The target is an HTH cro/C1-type domain-containing protein.

Target sequence: MKNNIHEQRKQMKLSQAELADLTQVTRQTINAIENNKYDPSLDLAFSIAHILKTPIEKLFIWEEPQND

Starting antibody Fv, numbered sequentially along each chain: VH: QVQLVQSGAEVKKPGSSVKVSCKASGGSSDISAVHWVRQAPGQGLEWMGIISISSGTTYYNQRFKGRVTITADESTSTAYMELSSLRSEDTAVYYCARPSIDDDDDDNEVVWGQGTLVTVSS VL: DIVMTQTPLSLSVTPGQPASISCRSSQSLLDDDGTNLLHWYLQKPGQSPQLLIYEASNRYSGVPDRFSGSGSGTDFTLKISRVEAEDVGVYYCMQDYQAPITFGQGTKLEIK

Predicted structure:
């Protein structure tokens, strides 16, 4: 799922490692989510949105799945 | 250059609480998160927790069993660490810091406060 | 919690001689992007910790090139090619792969 985490995190001057600490995941997990390689759990998605002070629907961009 | 300036040394009795302040100042005072780390005399470094200044979100090292509370005041760029039910083994220098570094092209600065000695004795 | 183990815990070095410090983690600190989330700090007597090496091998700004770091995964090494008097203090490895952030026990370096 596409997202704006990188942009919002940079605006807040928060490192990937710091966001990971605050959300109780590894830096690797945050990096993978930012690069659209891994979809967060719902709880993690809300935690990220809260920390970044960004409504979840503006932070994550859902697109209808395409066949193939 | 960003500096982290901490409150002064304190002497406390067992069972009481201590609250240490950490103010970001100098250069750019825009600070997003603060960590707390302590060091008992002659001992190593022990991470206590982190706070996001703007969101107020925290995560604590479980070793403190709910005795640590970290808060922040975004308007003054100040973080606070409160340790309750003090014991003699809590005698330590308490640091606030941004010890994490990232390859991201911004926010690569590591900074540590000067430390605050807290002495717990009867 | 990720346990960080340093060896030796104490090191006495003749000025101008090399020094080497080992750090071992209880689990891999290697991120999928090839980054090792292992860092080296120096705490000089009476001072706050200072970053020397980040991500296993990168020297932090202002750190002399006689300091170098190497290793990957669980085994890391800090080397000082020629120890100087100003290098006295306690060296810590630190991981920020996941919270809680943890440090090695420290290696005290002295001049003999």
């Amino acid at each position: 799922m596409k997202n704006n985490i990188h942009e919002q995190r940079k605006q807040m001057k928060l490192s990937q490692a710091e966001l990971a600490d605050l959300t109780q995941v590894t830096r690797q997990t945050i990096n993978a989510i930012e690069n659209n390689k891994y979809d967060p759990s719902l709880d993690l998605a809300f935690s990220i949105a809260h920390i970044l002070k960004t409504p979840i629907e503006k932070l994550f961009i859902w697109e209808e799945p395409q066949n193939d | 250059q960003v500096q982290l300036v901490q409150s002064g040394a304190e002497v406390k009795k067992p069972g009481s609480s201590v609250k240490v302040s950490c103010k970001a100042s100098g250069g750019s005072s825009d600070i997003s998160a603060v960590h707390w780390v302590r060091q008992a005399p002659g001992q190593g470094l022990e991470w206590m927790g982190i706070i996001s200044i703007s969101s107020g979100t925290t995560y604590y090292n479980q070793r403190f069993k709910g005795r640590v509370t970290i808060t922040a005041d975004e308007s003054t760029s100040t973080a606070y660490m409160e340790l309750s039910s003090l014991r003699s083994e809590d005698t330590a220098v308490y640091y606030c810091a941004r010890p994490s570094i990232d390859d991201d092209d911004d926010d690569n600065e590591v900074v540590w406060g000067q430390g605050t000695l807290v002495t717990v004795s009867s | 919690d990720i346990v960080m183990t340093q060896t030796p815990l104490s090191l006495s070095v003749t000025p101008g001689q090399p020094a080497s410090i080992s750090c071992r983690s209880s689990q891999s600190l290697l991120d999928d992007d090839g980054t090792n989330l292992l860092h080296w700090y120096l705490q000089k007597p009476g001072q706050s910790p200072q970053l020397l090496i980040y991500e296993a091998s990168n020297r932090y700004s202002g750190v002399p090139d006689r300091f170098s770091g190497s290793g990957s995964g669980t085994d890391f090494t800090l080397k000082i090619s020629r120890v100087e008097a100003e290098d006295v203090g306690v060296y810590y490895c630190m991981q920020d792969y996941q919270a809680p952030i943890t440090f090695g026990q420290g290696t005290k370096l002295e001049i003999k």

All structures and changes in binding described here come from computation, and none was measured.

The first candidate carries light D31L in CDR-L1, where Asp31 forms a salt bridge with target Arg27 and rests against Gln28. This variant is predicted to bind better. Leu31 lies against both target residues, suggesting that nonpolar contact along their side chains is worth more here than the charge pair. The candidate becomes the baseline, the best design so far, to which further mutations are added.

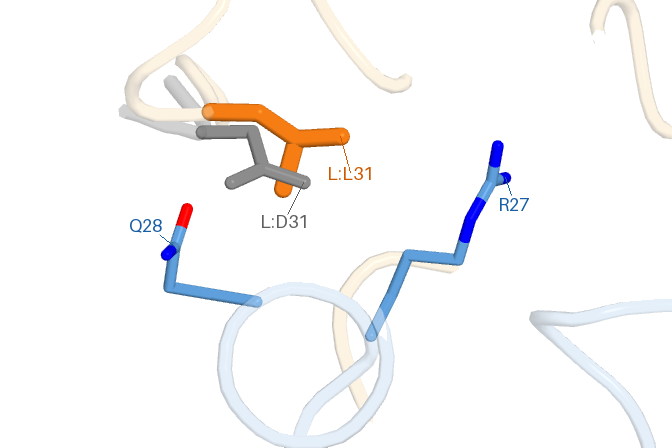
Light D31L is shown with target Arg27 and Gln28, with the old side chain gray, the new one orange and target residues blue. Throughout, dashed lines are the polar contacts of just the one model drawn; the text follows the consensus of the predictions, so the two can differ.

Heavy S52D replaces a CDR-H2 serine that contacts target Leu22. Modelled binding moves downward relative to the baseline, and serine stays. Asp52 still meets Leu22, and heavy Ser54 gains a hydrogen bond to target Lys53, but placing a carboxylate against a nonpolar surface probably costs more than that bond returns.

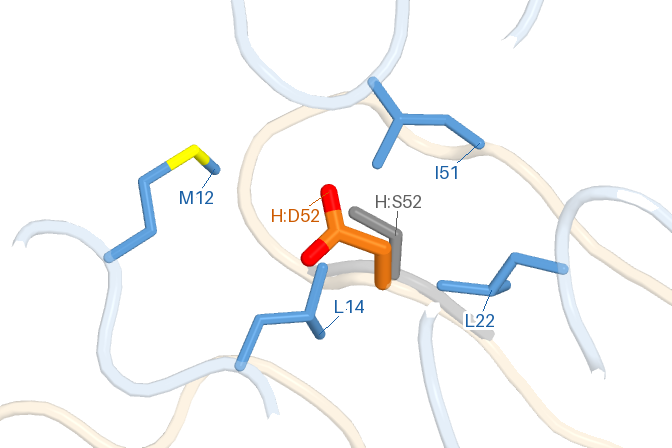
Heavy S52D is shown with target Met12, Leu14, Leu22 and Ile51.

Heavy D107E lengthens a CDR-H3 aspartate that has no persistent target contact in the baseline. The candidate shows no change in predicted affinity and is set aside. Glu107 also finds no lasting partner, which may explain the result.

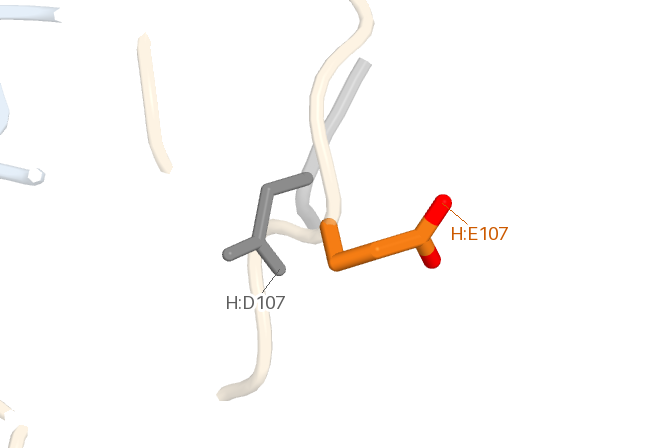
Heavy D107E is shown, with no target residue close enough to draw.

The next candidate combines heavy I50F + light D96S. Heavy Ile50 in CDR-H2 sits against target Glu18, Asp21 and Leu22, while light Asp96 in CDR-L3 grazes target Ala17 and Arg27. Introducing the pair sharply lowers predicted affinity, and neither mutation is kept. The complex cannot be modelled reliably, so its contacts are unknown. The phenyl ring may crowd the target helix, but the two effects cannot be separated.

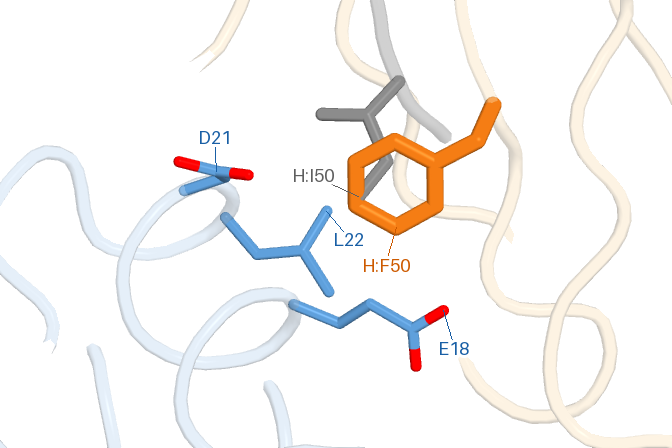
Heavy I50F is shown with target Glu18, Asp21 and Leu22.

Heavy S100L enlarges a CDR-H3 serine that only brushes target Ala17. This sequence is expected to bind more loosely and is dropped. Leu100 makes fuller contact with Ala17, but heavy Asp30 loses its packing and salt bridge with target Lys13. The added bulk may shift the binder enough to disturb contacts elsewhere.

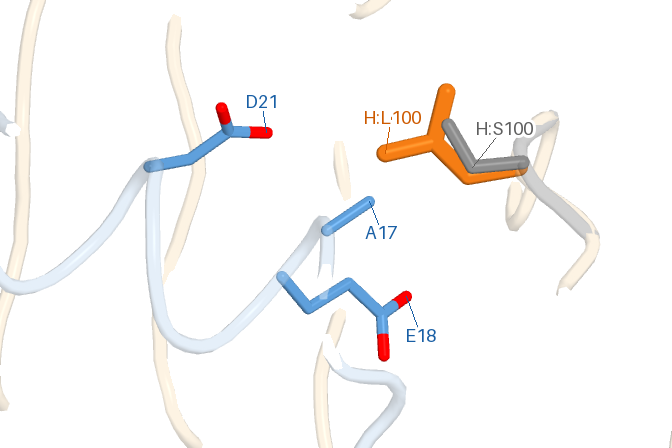
Heavy S100L is shown with target Ala17, Glu18 and Asp21.

Heavy S32Y + heavy T57L alters two loops. Ser32 in CDR-H1 hydrogen-bonds to the backbone of target Met12 and Lys13, and Thr57 in CDR-H2 contacts target Leu22 and Ile51. For this variant, predicted binding is far worse, so the baseline stands. Tyr32 lies against Met12 and Lys13 without the hydrogen bonds, and Leu57 meets target His50 and Ile51. Heavy Asp30 loses its salt bridge to target Lys13, although light Glu55 gains one to target Arg27. Lost polar contacts around Lys13 may contribute, but neither mutation is tested alone.

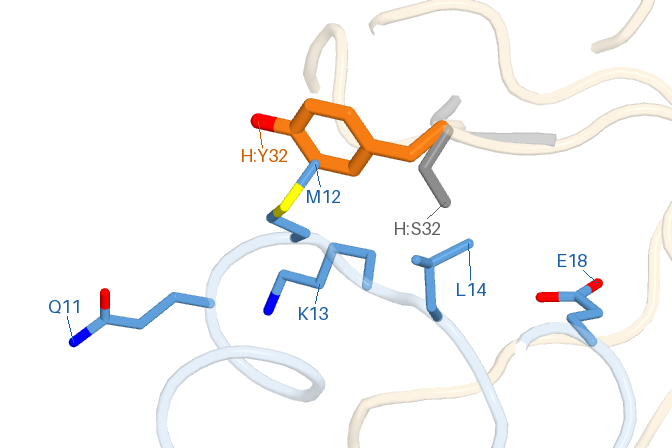
Heavy S32Y is shown with target Met12, Lys13, Leu14 and Glu18.

Heavy S32G + light I101R removes the same serine side chain and replaces a CDR-L3 isoleucine that just reaches target Asp21. Computed binding moves upward, and both mutations enter the baseline. Light Arg101 forms a salt bridge with Asp21, while heavy Gly32 only skims target Met12, Lys13 and Leu14, and the heavy Asp30 salt bridge is lost. The gain could reflect the new charge pair, extra room beside the target loop, or both. The serine's hydrogen bonds appear dispensable in this combination.

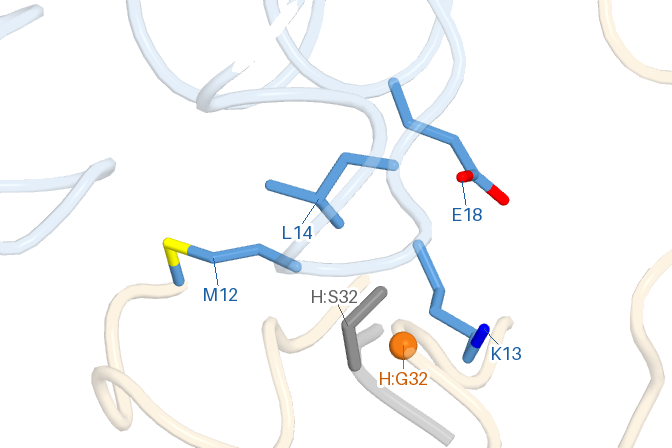
Heavy S32G is shown with target Met12, Lys13, Leu14 and Glu18.

Heavy D103H + light D96V replaces two aspartates, the first in CDR-H3 and paired with target Arg27, the second now resting on target Ala17. Compared with the baseline, the candidate shows about the same predicted affinity and is not adopted. Both new side chains make only marginal contact, while heavy His35 and Tyr59 gain contacts with target Glu18 and Asp21, respectively. These may offset the lost salt bridge.

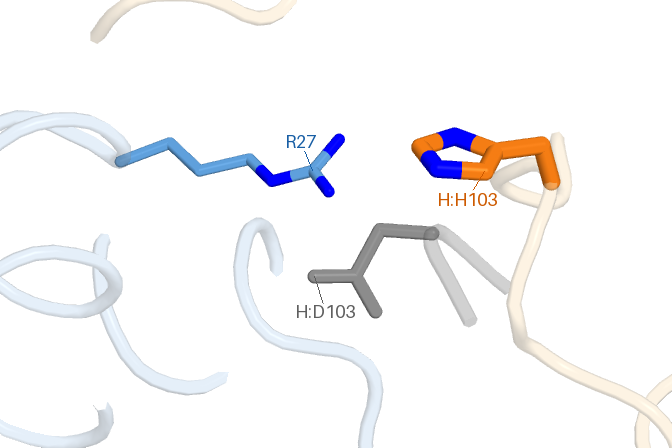
Heavy D103H is shown with target Arg27, with the old binder overlaid on the new pose.

Heavy S28D adds a charge at a CDR-H1 position with no stable target contact. Introducing it leaves predicted affinity essentially level, and serine is retained. Asp28 forms a salt bridge with target Lys13, but the attraction may only just repay the cost of displacing water from the two charges.

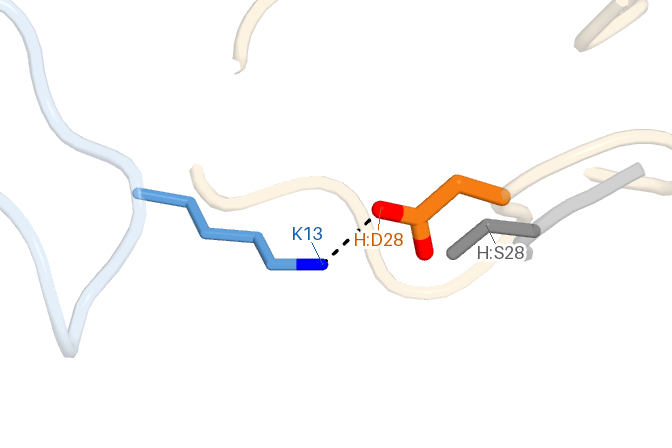
Heavy S28D is shown with target Lys13.

Heavy I101D changes a CDR-H3 isoleucine that does not consistently reach the target. The sequence is predicted to bind about as tightly as the baseline, which stays. Asp101 is likewise unengaged, and a new contact between heavy Asp105 and target Lys10 seems to add little.

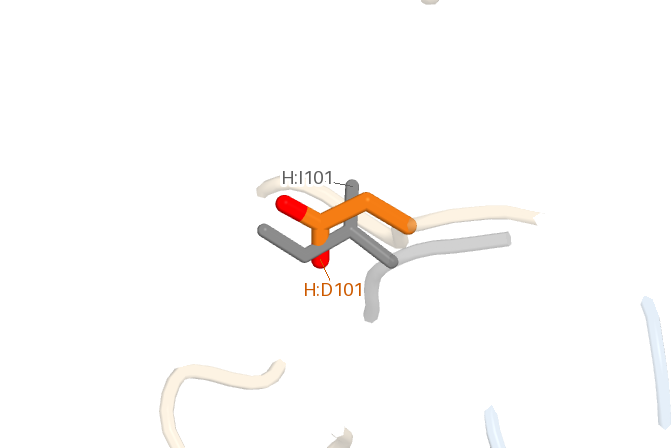
Heavy I101D is shown, with no target residue near enough to include.

Heavy D107E is now tested on the updated baseline, where Asp107 still lacks a regular partner. The variant binds no differently in the model and is left out. Glu107 just reaches target Lys10, probably too loosely to matter.

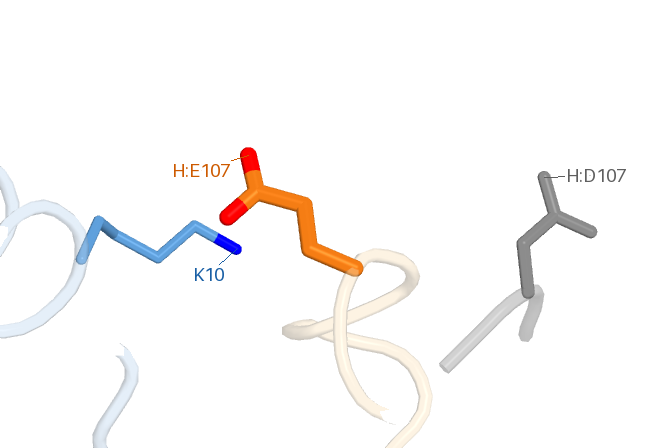
Heavy D107E is shown with target Lys10, with the old binder overlaid on the new pose.

Heavy D104Q neutralizes a CDR-H3 aspartate that hydrogen-bonds to target His6, forms a salt bridge with Arg9 and lies near the like-charged Glu34. Predicted binding moves neither up nor down, and aspartate remains. Gln104 makes only glancing contact with target His6, Lys10 and Gln16. Relief of repulsion may balance the lost attractions.

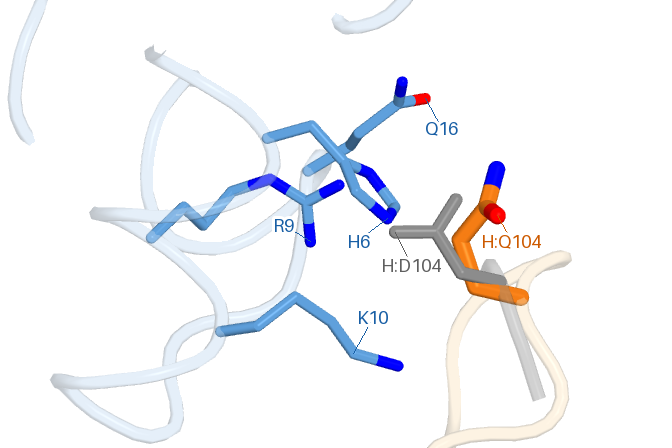
Heavy D104Q is shown with target His6, Arg9, Lys10 and Gln16.

Heavy D106E extends another CDR-H3 aspartate without a sustained target contact. Against the baseline, the candidate shows no appreciable change in computed affinity and is not carried forward. Glu106 also remains free of the target, so the extra methylene presumably has nothing to act on.

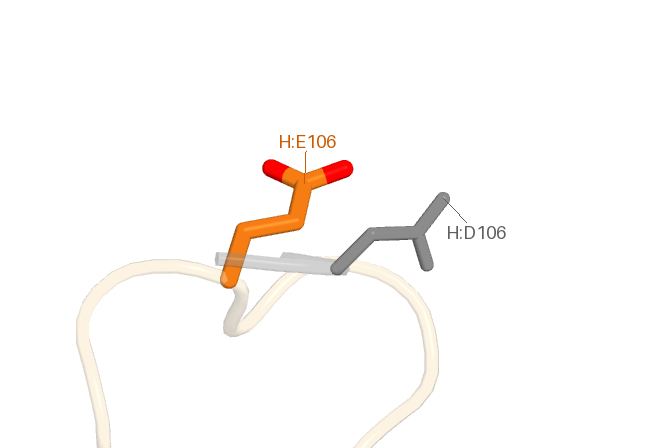
Heavy D106E is shown, with no target residue within drawing range.

Light L37A shortens a CDR-L1 leucine that lies against target Arg27. Introducing it raises predicted affinity, and it joins the baseline. Ala37 hardly reaches Arg27, but light Asp96 now forms a salt bridge with that arginine, and heavy Ser52 and Thr57 gain contact with target Leu22. The smaller side chain probably makes room for Arg27 to meet an acidic partner and lets the interface settle more closely.

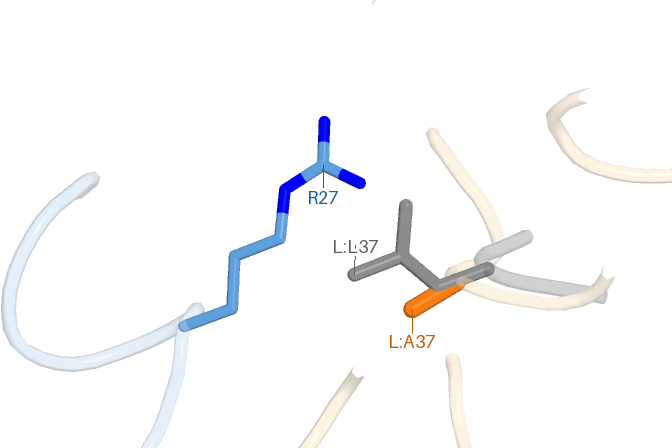
Light L37A is shown with target Arg27.

Light R101L replaces the arginine paired with target Asp21. This sequence is expected to bind with much the same tightness, and arginine is kept. Leu101 only brushes Asp21, and no new contact explains why losing the salt bridge is tolerated. The charge pair appears unnecessary in this baseline, which cautions against crediting it with the earlier joint gain.

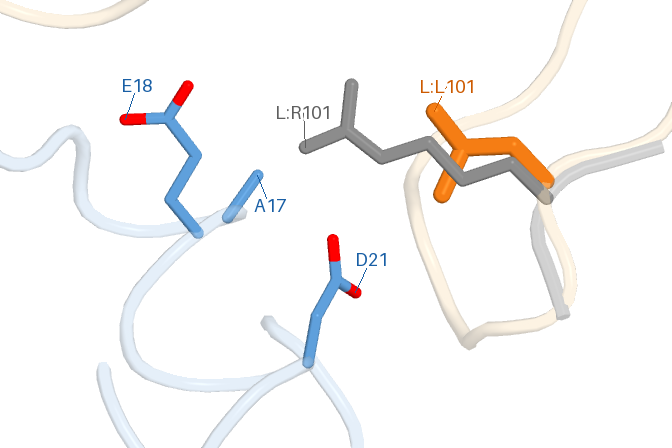
Light R101L is shown with target Ala17, Glu18 and Asp21.

Heavy D30S + heavy Y59I changes a CDR-H1 aspartate touching target Lys13 and a CDR-H2 tyrosine touching target Gln24. The variant is predicted to bind about equally well, and the baseline holds. Ser30 largely withdraws from Lys13, while Ile59 contacts target Leu22 and Gln24. Target Lys13 gains a backbone hydrogen bond with heavy Gly32 and a salt bridge with heavy Asp107, suggesting a roughly even exchange of partners.

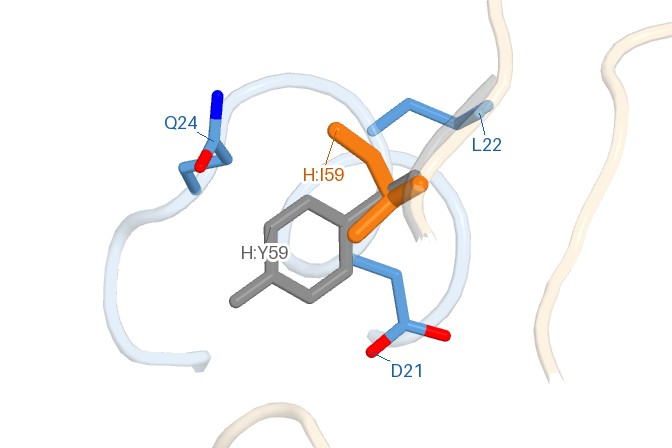
Heavy Y59I is shown with target Asp21, Leu22 and Gln24.

The next candidate carries heavy D106G + light Y97F. Heavy Asp106 now grazes target Lys10, while light Tyr97 in CDR-L3 rests against target Thr26 and Gln28 and shares a backbone hydrogen bond with Arg27. Modelled binding stays level, and neither mutation is retained. Gly106 has no lasting contact, whereas Phe97 preserves the tyrosine's interactions, implying that the hydroxyl contributes little.

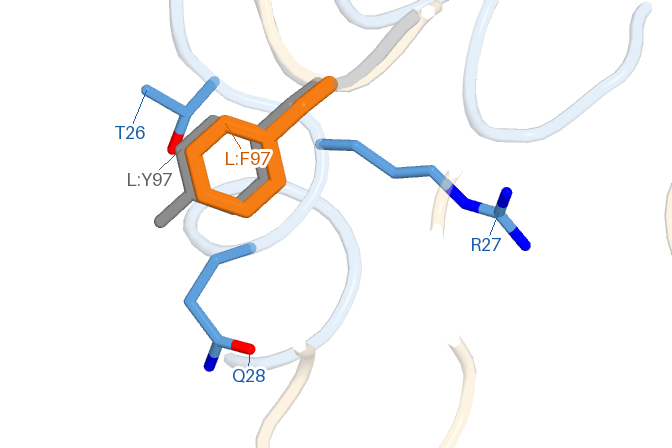
Light Y97F is shown with target Thr26, Arg27 and Gln28.

Heavy I50Y replaces the isoleucine seated against target Glu18, Asp21 and Leu22. Compared with the baseline, the candidate shows a large loss of predicted affinity and is discarded. Tyr50 keeps those contacts and adds hydrogen bonds to Asp21 and the Glu18 backbone. However, heavy Ser52 loses target Leu22, and heavy Ser55 and Thr57 lose target Ile51. The ring probably wedges CDR-H2 away from this nonpolar patch, which would also fit the loss in the earlier candidate containing heavy Phe50.

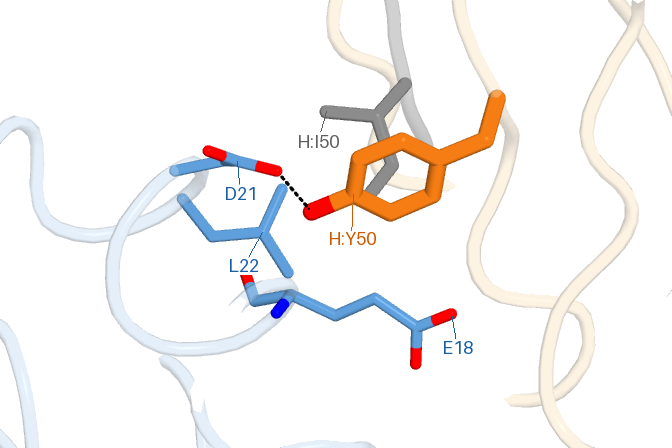
Heavy I50Y is shown with target Glu18, Asp21 and Leu22.

The best design overall carries heavy S32G + light D31L + light L37A + light I101R. It is predicted to bind far better than the starting Fv, and its interface is modelled with confidence.

Final sequence: VH: QVQLVQSGAEVKKPGSSVKVSCKASGGSSDIGAVHWVRQAPGQGLEWMGIISISSGTTYYNQRFKGRVTITADESTSTAYMELSSLRSEDTAVYYCARPSIDDDDDDNEVVWGQGTLVTVSS VL: DIVMTQTPLSLSVTPGQPASISCRSSQSLLLDDGTNALHWYLQKPGQSPQLLIYEASNRYSGVPDRFSGSGSGTDFTLKISRVEAEDVGVYYCMQDYQAPRTFGQGTKLEIK

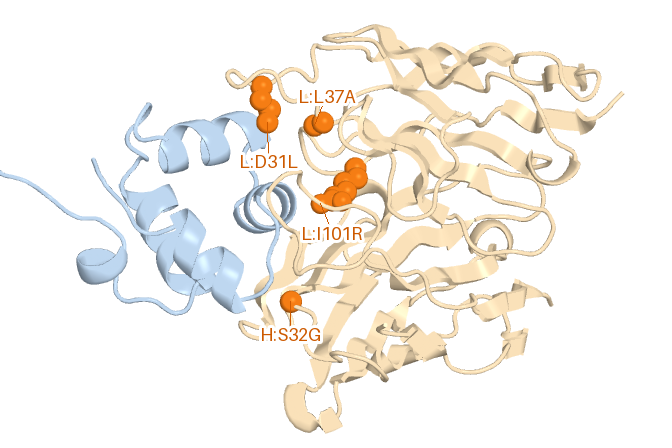
The final complex is shown with the target pale blue, the binder pale orange and side chains that differ from the start as orange spheres.

The predictions favor a binder that fits closely around two regions of this target. At target Thr26, Arg27 and Gln28, they favor nonpolar leucine at light 31 and a small side chain at light 37, leaving Arg27 accessible to light Glu55, light Asp96 and heavy Asp102. An aromatic residue at light 97 lines this region, with tyrosine and phenylalanine both apparently suitable.

At target Glu18, Asp21, Leu22 and Ile51, they favor isoleucine at heavy 50, accompanied by small, uncharged residues at heavy 52, 55 and 57. Heavy His35 and Arg98 supply polar partners for Glu18, although neither was varied. Glycine at heavy 32 and arginine at light 101 are favored as a pair, though leucine serves about as well at the latter position.

The predictions argue against aromatic rings at heavy 50, a negative charge at heavy 52, leucine's bulk at heavy 100, and joint enlargement of heavy 32 and 57. Adjusting acidic residues near target Arg9, Lys10 and Lys13 makes little difference. Across these candidates, predicted affinity appears to depend more on side chains that leave their neighbors well seated than on additional salt bridges or hydrogen bonds.